Target, a DNA-cytosine methyltransferase from Pseudomonadota: MNEAARTLRRNQTDAERRLWHLLRDRRLDGWKFRRQHPVGPYVLDLYCADANMVIEIDGGQHDDDEHRKHDEKRTDYLASQGLKVMRFWNNEVMENTTGVLETIREALGPSPQPSPRERGEGEGRCT

Starting antibody Fv, numbered sequentially along each chain: VH: EVQLLESGGGLVQPGGSLRLSCAASGFKVKYRPMAWVRQAPGKGLEWVSLLITGGNKAYYADSVKGRFTISRDNSKNTLFLQMNRLRVEDTAVYFCVRAAGYKGYGLPLWGRGTLVTVSS VL: DIQMTQSPSTLSASVGDRVTMTCRASQTIIRYLAWYQQKPGKAPKLLIIQASFLQSGIPSRFSGSGSGTEFTLTISSLQPDDVATYYCQQDRGSPTFGLGTKVEIK

Co-folded model of the target and the binder:
């Protein structure tokens, strides 16, 4: 395994972890995200069911035919399931975290209303 | 309140220069990929330039490469297009846009445009 | 570069009609296609991304379909407010736009 491939894999994991920490527990405007969620033959990095949104982190810097074809098949399948895929590069997540979050927030649209169950958990339910 | 407002357009002779400005409000240009798109009178849309956030890399259409320079001043929250060696075919309305930055996600935010007329 | 061919160049229809226009790419762009509406004197407005996903605030009478090289934009029941020129745009490669389809009411 060459050093560039190991570096890309390590950076991809770090970027996913960073986004997850910012999205988990409804931290982004009350939206519920899940990680490592299965859909058909794929496992989704980050997934918001209420928005039909998938967030993927792409570490590949090469645009070879096999990598490109796999991403195309994945995106096409997810689109057929009504899922909108937002794909961010590792370095974009790590170097421009604020911009990535703003983009996700805009794609999500208006915040969901808190559920009745969340109403019993504290003051944030009423807003 | 998210807006883009272009300025700096006008009449210029062939071979001349202009600098277009695009003031952004409601977001920071530092964090978003930004672009210029132009439309010649009565014609369709043509991509001109893109400035991405990671690595501060700029891309240009072949028709303007070497003549136009895209840049930003993050402290003024402003995008620029420096246009040198202008030609008559550069006559167009120039739109400042915020790109989504991901394939197939298009250009969600547009300014009103500023007219550049290159005429002898 | 990938060429985008739109047809028809002009389309006249009555209020309430179903309107369909096409966009064809010179090579596969998978689903990397966006649609825009532009009214005279205004900037384009983004309607659809990823060939089929409707942007927030766009009426549900607009829909997009297709993948690969052939894509369609459909207005299920044409309204006066829909008089505009519609552009497709790919960004699998260097971004390119179609020449537009002008929609008119007869």

Every structure and binding effect described here is computed rather than measured.

What happens when VL Arg31Tyr is made in the starting design?

Prediction: The candidate ranks far lower than the start, which remains the reference, meaning the best design so far. In CDR-L1, Arg31 forms a salt bridge with target Asp76 and rests against Ala79 on the same helix. Tyrosine cannot supply that charge, a likely cause of the drop, although it cannot be placed reliably in the model.

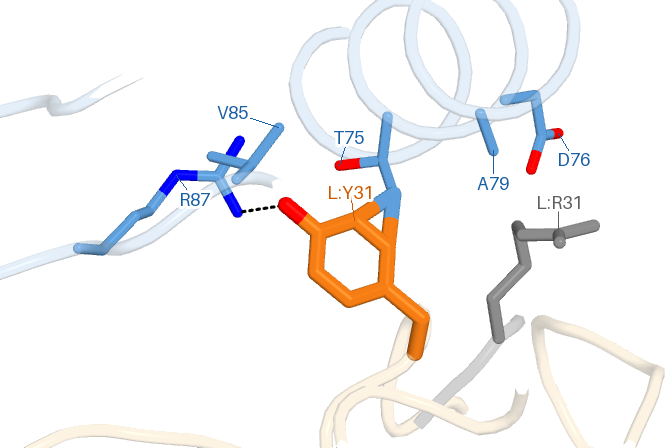
VL Arg31Tyr, with the old side chain in gray, the new one in orange and target residues, including Asp76 and Ala79, in blue. In every panel, a dashed line is a polar contact in that particular model; the text counts only contacts that most of the models share.

How does VL Phe53Gly, in CDR-L2, compare?

Prediction: It ranks lower. The phenyl ring covers target Ala79, Gly82, Leu83 and Lys84, where a helix turns into a strand. The new geometry is uncertain, but glycine has no side chain and presumably leaves this patch exposed.

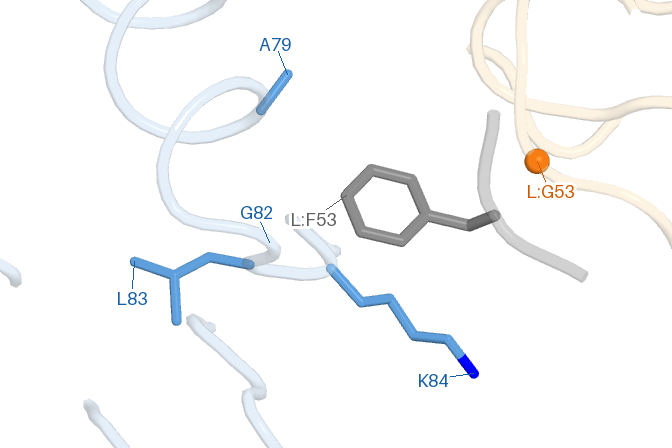
VL Phe53Gly beside target Ala79, Gly82, Leu83 and Lys84.

What does VH Tyr31Lys do in CDR-H1?

Prediction: The swap is computed to be unfavorable. Tyr31 lies against target Asn96 and Thr98, with a backbone hydrogen bond to Asn96. A flexible, charged lysine may suit this neutral polar spot less well, though there is no dependable structure to confirm it.

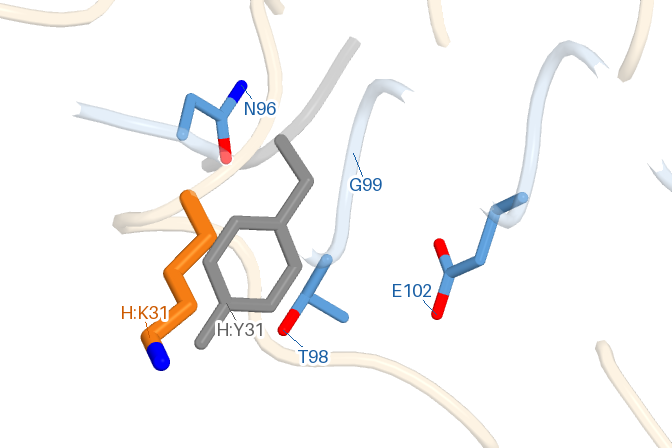
VH Tyr31Lys near target Asn96 and Thr98.

What if VH Arg32Asn and VH Tyr102His are made together?

Prediction: The result is a poorer predicted binder. Arg32 in CDR-H1 forms salt bridges with target Glu102 and Glu106 and a hydrogen bond with Thr103. Tyr102 in CDR-H3 contacts target Phe88 and Thr103 and hydrogen-bonds to Glu92. Losing the positive charge is a plausible cost, but the modelled complex is unreliable and this candidate cannot separate the swaps.

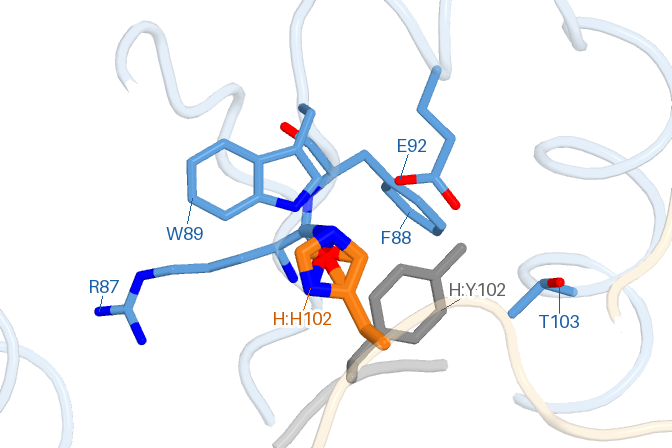
VH Tyr102His among target Phe88, Trp89, Glu92 and Thr103.

How does VH Tyr31His fare alongside VL Arg31Phe?

Prediction: This pair ranks lower. It replaces both the tyrosine beside target Asn96 and the arginine paired with target Asp76, and the new contacts are unclear. An aromatic ring at VL 31 again accompanies a decline, but either swap could contribute.

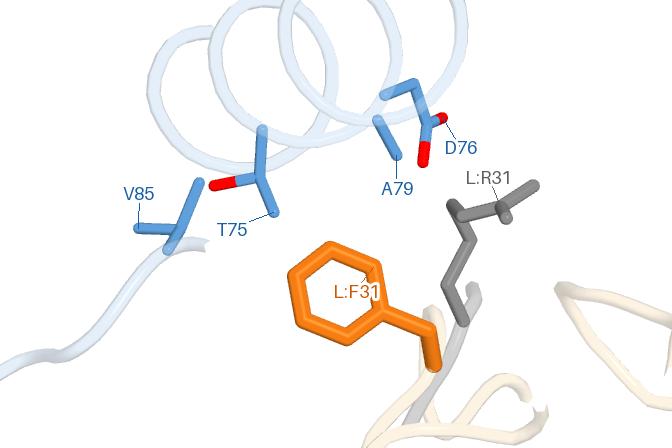
VL Arg31Phe near target Thr75, Asp76 and Ala79.

What is the effect of VL Phe53Tyr?

Prediction: It is computed to be unfavorable. Tyrosine adds only a hydroxyl to the ring lying over target Gly82 and Leu83. That group may be hard to fit or costly to bury, a tentative reading since no trustworthy arrangement emerges.

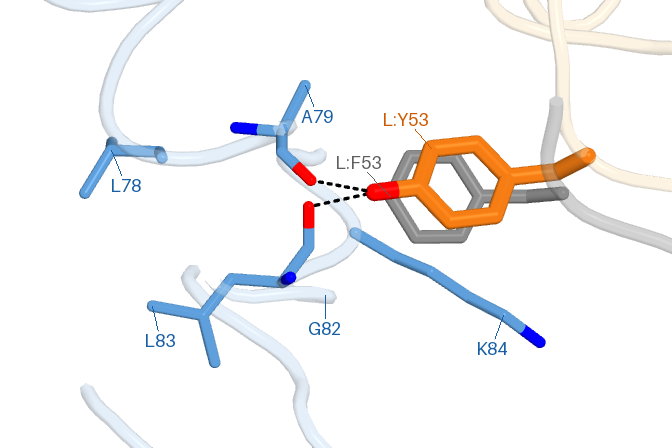
VL Phe53Tyr with target Leu78, Ala79, Gly82, Leu83 and Lys84.

And if VL Phe53Tyr is combined with VH Arg32Tyr?

Prediction: The candidate ranks far lower than the reference. Its structure is uncertain, but the fall exceeds that of VL Phe53Tyr alone. This suggests an added cost at VH 32, where tyrosine cannot form salt bridges with target Glu102 and Glu106.

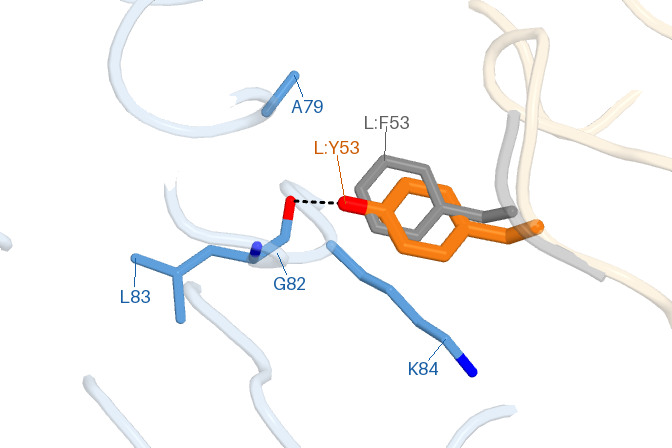
VL Phe53Tyr near target Ala79, Gly82, Leu83 and Lys84.

Where does VL Ile30Ser, in CDR-L1, stand?

Prediction: It ranks higher and becomes the reference. Serine keeps isoleucine's contact with target Glu72 and adds a hydrogen bond to Asp76. Elsewhere, VL Gln50 gains a hydrogen bond to the backbone of target Val85. A small hydroxyl side chain seems to suit this acidic helix better than a branched hydrocarbon.

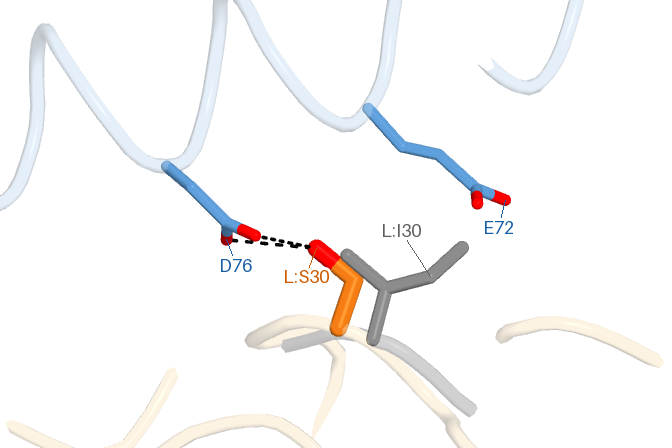
VL Ile30Ser beside target Glu72 and Asp76.

What follows from VH Ala100Phe in CDR-H3?

Prediction: This is a far better predicted binder, and the swap joins VL Ser30 in the reference. Alanine only grazes target Thr103, whereas phenylalanine settles against it. VH Gly101 also gains a backbone hydrogen bond to target Trp89, VH Tyr102 reaches target Asp58, and VL Arg31 meets target Thr75. The ring probably fills a gap and helps seat the surrounding loops.

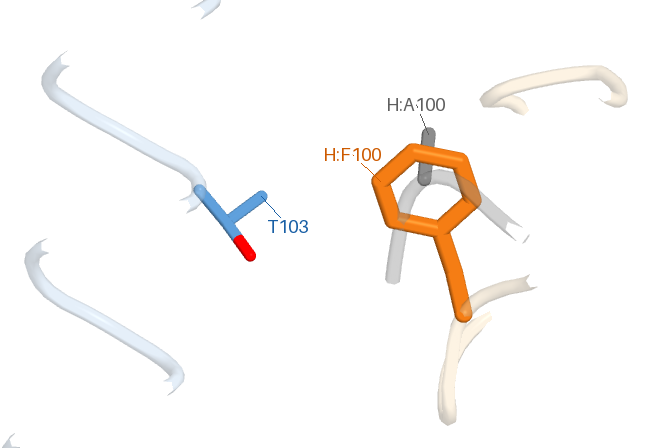
VH Ala100Phe at target Thr103, with the old binder overlaid on the new pose.

How does VH Gly54Val, in CDR-H2, affect the ranking?

Prediction: It leaves the ranking about level, so the reference stays. Glycine has no lasting contact, while valine touches target Asn91, Glu92 and Glu95. Meanwhile VL Tyr32 gains contact with target Glu72 but loses its hydrogen bond to target Arg87. The gains and the loss may cancel.

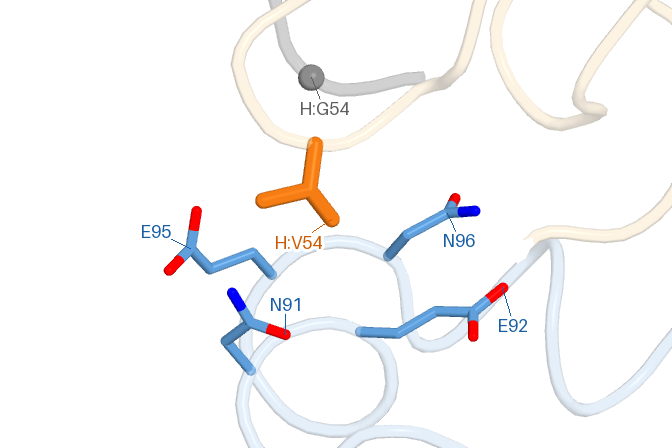
VH Gly54Val near target Asn91, Glu92 and Glu95.

What about VH Tyr105Glu with VL Gln50Met?

Prediction: The pair is computed to be roughly neutral and is not kept. Tyr105 in CDR-H3 leans on target Met86 and hydrogen-bonds to the backbone of Arg87, while Gln50 in CDR-L2 bonds to the backbone of target Val85. Afterward, glutamate merely brushes target Thr103, and methionine skims target Thr75 and Val85. The contacts do not explain why these losses cost so little.

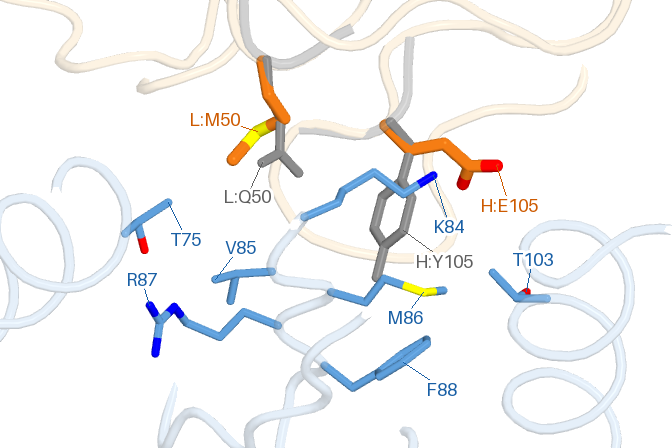
VH Tyr105Glu and VL Gln50Met around target Thr75, Val85, Met86, Arg87 and Thr103.

How does VH Phe100Trp compare with the reference?

Prediction: It ranks lower. Tryptophan retains the contact with target Thr103 and extends to Met86, but VL Tyr32 loses its hydrogen bond to target Arg87. The larger ring may overfill a space that phenylalanine fits, shifting the interface nearby.

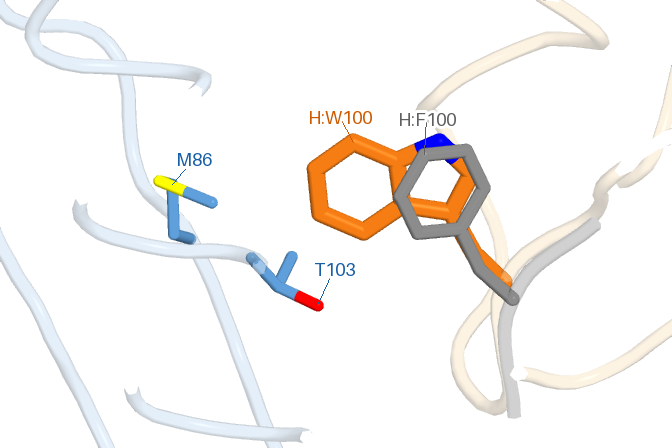
VH Phe100Trp with target Met86 and Thr103.

What happens with VL Ser30His?

Prediction: A poorer predicted binder results. In the current reference, serine simply rests on target Glu72. Histidine hydrogen-bonds to that residue and reaches target Arg68, and VH Tyr105 gains a bond to the backbone of target Val85. However, VL Arg31 loses its packing against target Thr75 and Asp76, and VL Tyr32 its bond to target Arg87. Bulk at VL 30 appears to unsettle the neighboring residues.

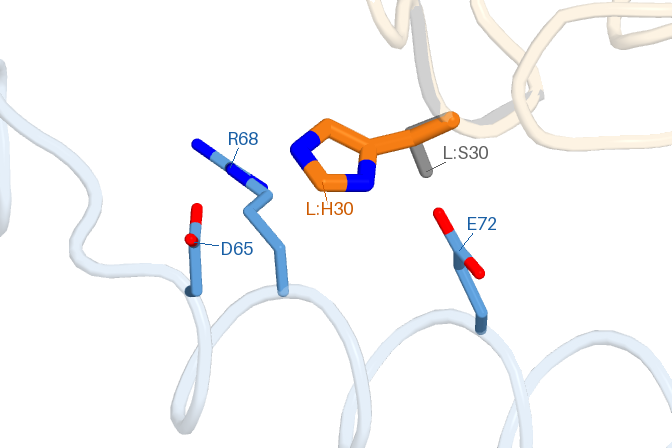
VL Ser30His near target Asp65, Arg68 and Glu72, with the old binder superimposed on the new pose.

How do VH Tyr102His and VH Tyr105His fare together?

Prediction: The pair is computed to be favorable, and both swaps enter the reference. Like the tyrosine it replaces, His102 hydrogen-bonds to target Asp58 and lies along Arg87, Phe88 and Trp89, though it no longer packs against Asp58. His105 keeps the contact with target Met86 and the bond to the Arg87 backbone, and adds contact with Phe88. Smaller polar rings may fit this strand more closely, but neither swap can be credited alone.

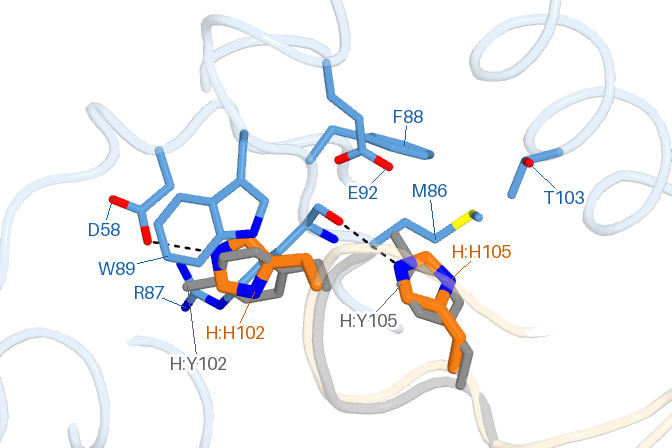
VH Tyr102His and Tyr105His with target Asp58, Met86, Arg87, Phe88 and Trp89.

What comes of pairing VH Gly101Leu with VL Arg92Tyr?

Prediction: The candidate ranks about the same, and the reference is unchanged. Leucine trades glycine's backbone hydrogen bond to target Trp89 for contact with Glu92. In CDR-L3, tyrosine replaces a salt bridge to target Glu72 with a hydrogen bond, while removing a positive charge close to target Arg68. These exchanges plausibly balance out.

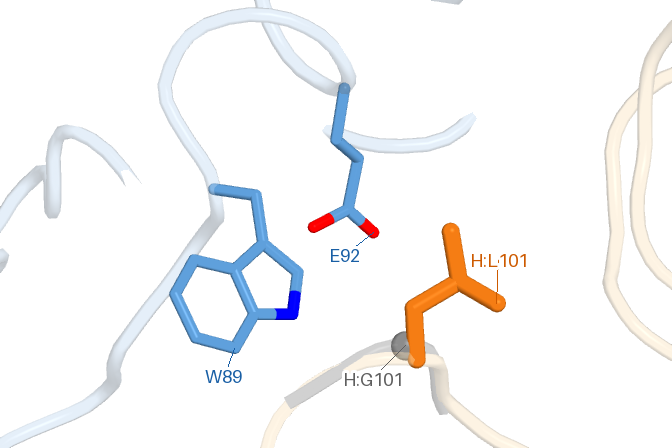
VH Gly101Leu beside target Trp89 and Glu92.

Where does VH Tyr31Asn rank?

Prediction: It is about even with the reference and is not carried forward. Asparagine preserves both the backbone hydrogen bond to target Asn96 and the contact with Thr98. The ring therefore seems dispensable, although the lysine result suggests that the side chain still matters.

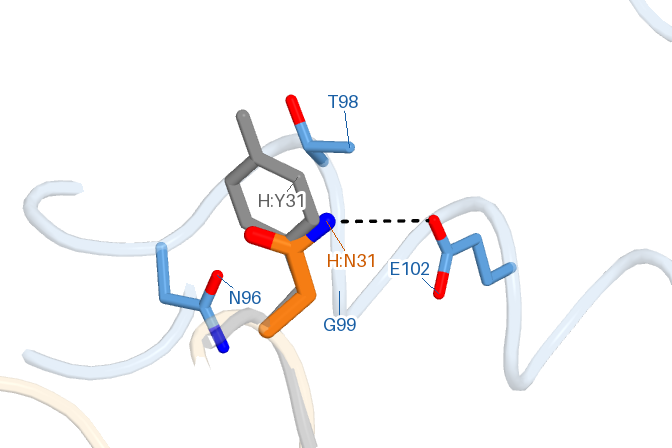
VH Tyr31Asn near target Asn96 and Thr98.

What is the effect of VH His105Ser with VL Phe53Trp?

Prediction: The combination is computed to be strongly unfavorable. Serine makes no stable contact, giving up histidine's hold on target Met86, Arg87 and Phe88. Tryptophan stays over target Gly82, Leu83 and Lys84 but exchanges Ala79 for Asn52. VH Arg32 also loses its salt bridge to target Glu102, and VL Arg31 its contact with target Thr75. The disturbance seems to spread, and either swap could be responsible.

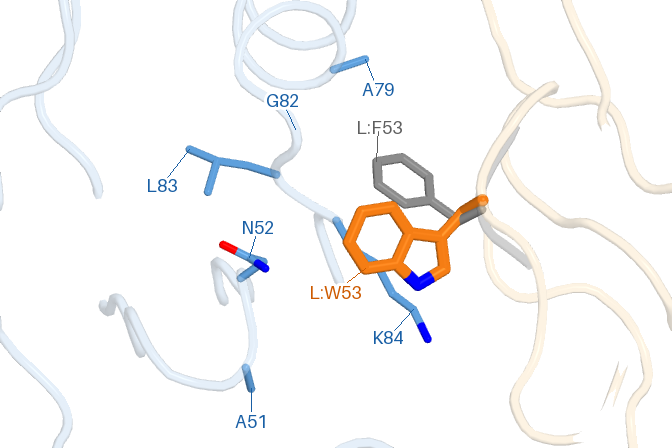
VL Phe53Trp among target Asn52, Ala79, Gly82, Leu83 and Lys84.

Which design ranks highest overall?

The best candidate carries VL Ile30Ser with VH Ala100Phe, Tyr102His and Tyr105His. It is a far better predicted binder than the start, and its interface is modelled with confidence.

Its sequence: VH: EVQLLESGGGLVQPGGSLRLSCAASGFKVKYRPMAWVRQAPGKGLEWVSLLITGGNKAYYADSVKGRFTISRDNSKNTLFLQMNRLRVEDTAVYFCVRAFGHKGHGLPLWGRGTLVTVSS VL: DIQMTQSPSTLSASVGDRVTMTCRASQTISRYLAWYQQKPGKAPKLLIIQASFLQSGIPSRFSGSGSGTEFTLTISSLQPDDVATYYCQQDRGSPTFGLGTKVEIK

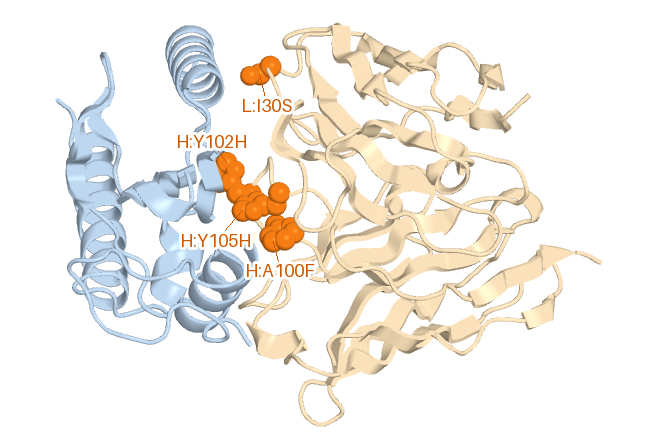
The whole final complex, with the target in pale blue, the binder in pale orange and side chains that differ from the start as orange spheres.

What does this target want from a binder?

The predictions favor positive charge facing its acidic helices: VH Arg32 at target Glu102 and Glu106, VH Arg98 at target Glu106, and VL Arg31 at target Asp76, although that last contact is packing rather than a salt bridge in the best design. Next door, VL 30 does better with a small, polar serine than with isoleucine or histidine.

They also favor rings of the right size. Phenylalanine is the best residue tried at VH 100, against target Thr103, and at VL 53, over the target's Gly82 and Leu83 loop. Histidines at VH 102 and 105, taken together, suit the target strand from Met86 to Trp89, combining packing with hydrogen bonds.

The predictions argue against replacing VH Arg32 or VL Arg31 with the neutral residues tried, removing or hydroxylating the VL 53 ring, enlarging VH 100 to tryptophan, putting lysine at VH 31, or pairing VH Ser105 with VL Trp53. Added contact alone is a poor guide, since a swap can touch more of the target while costing interactions elsewhere.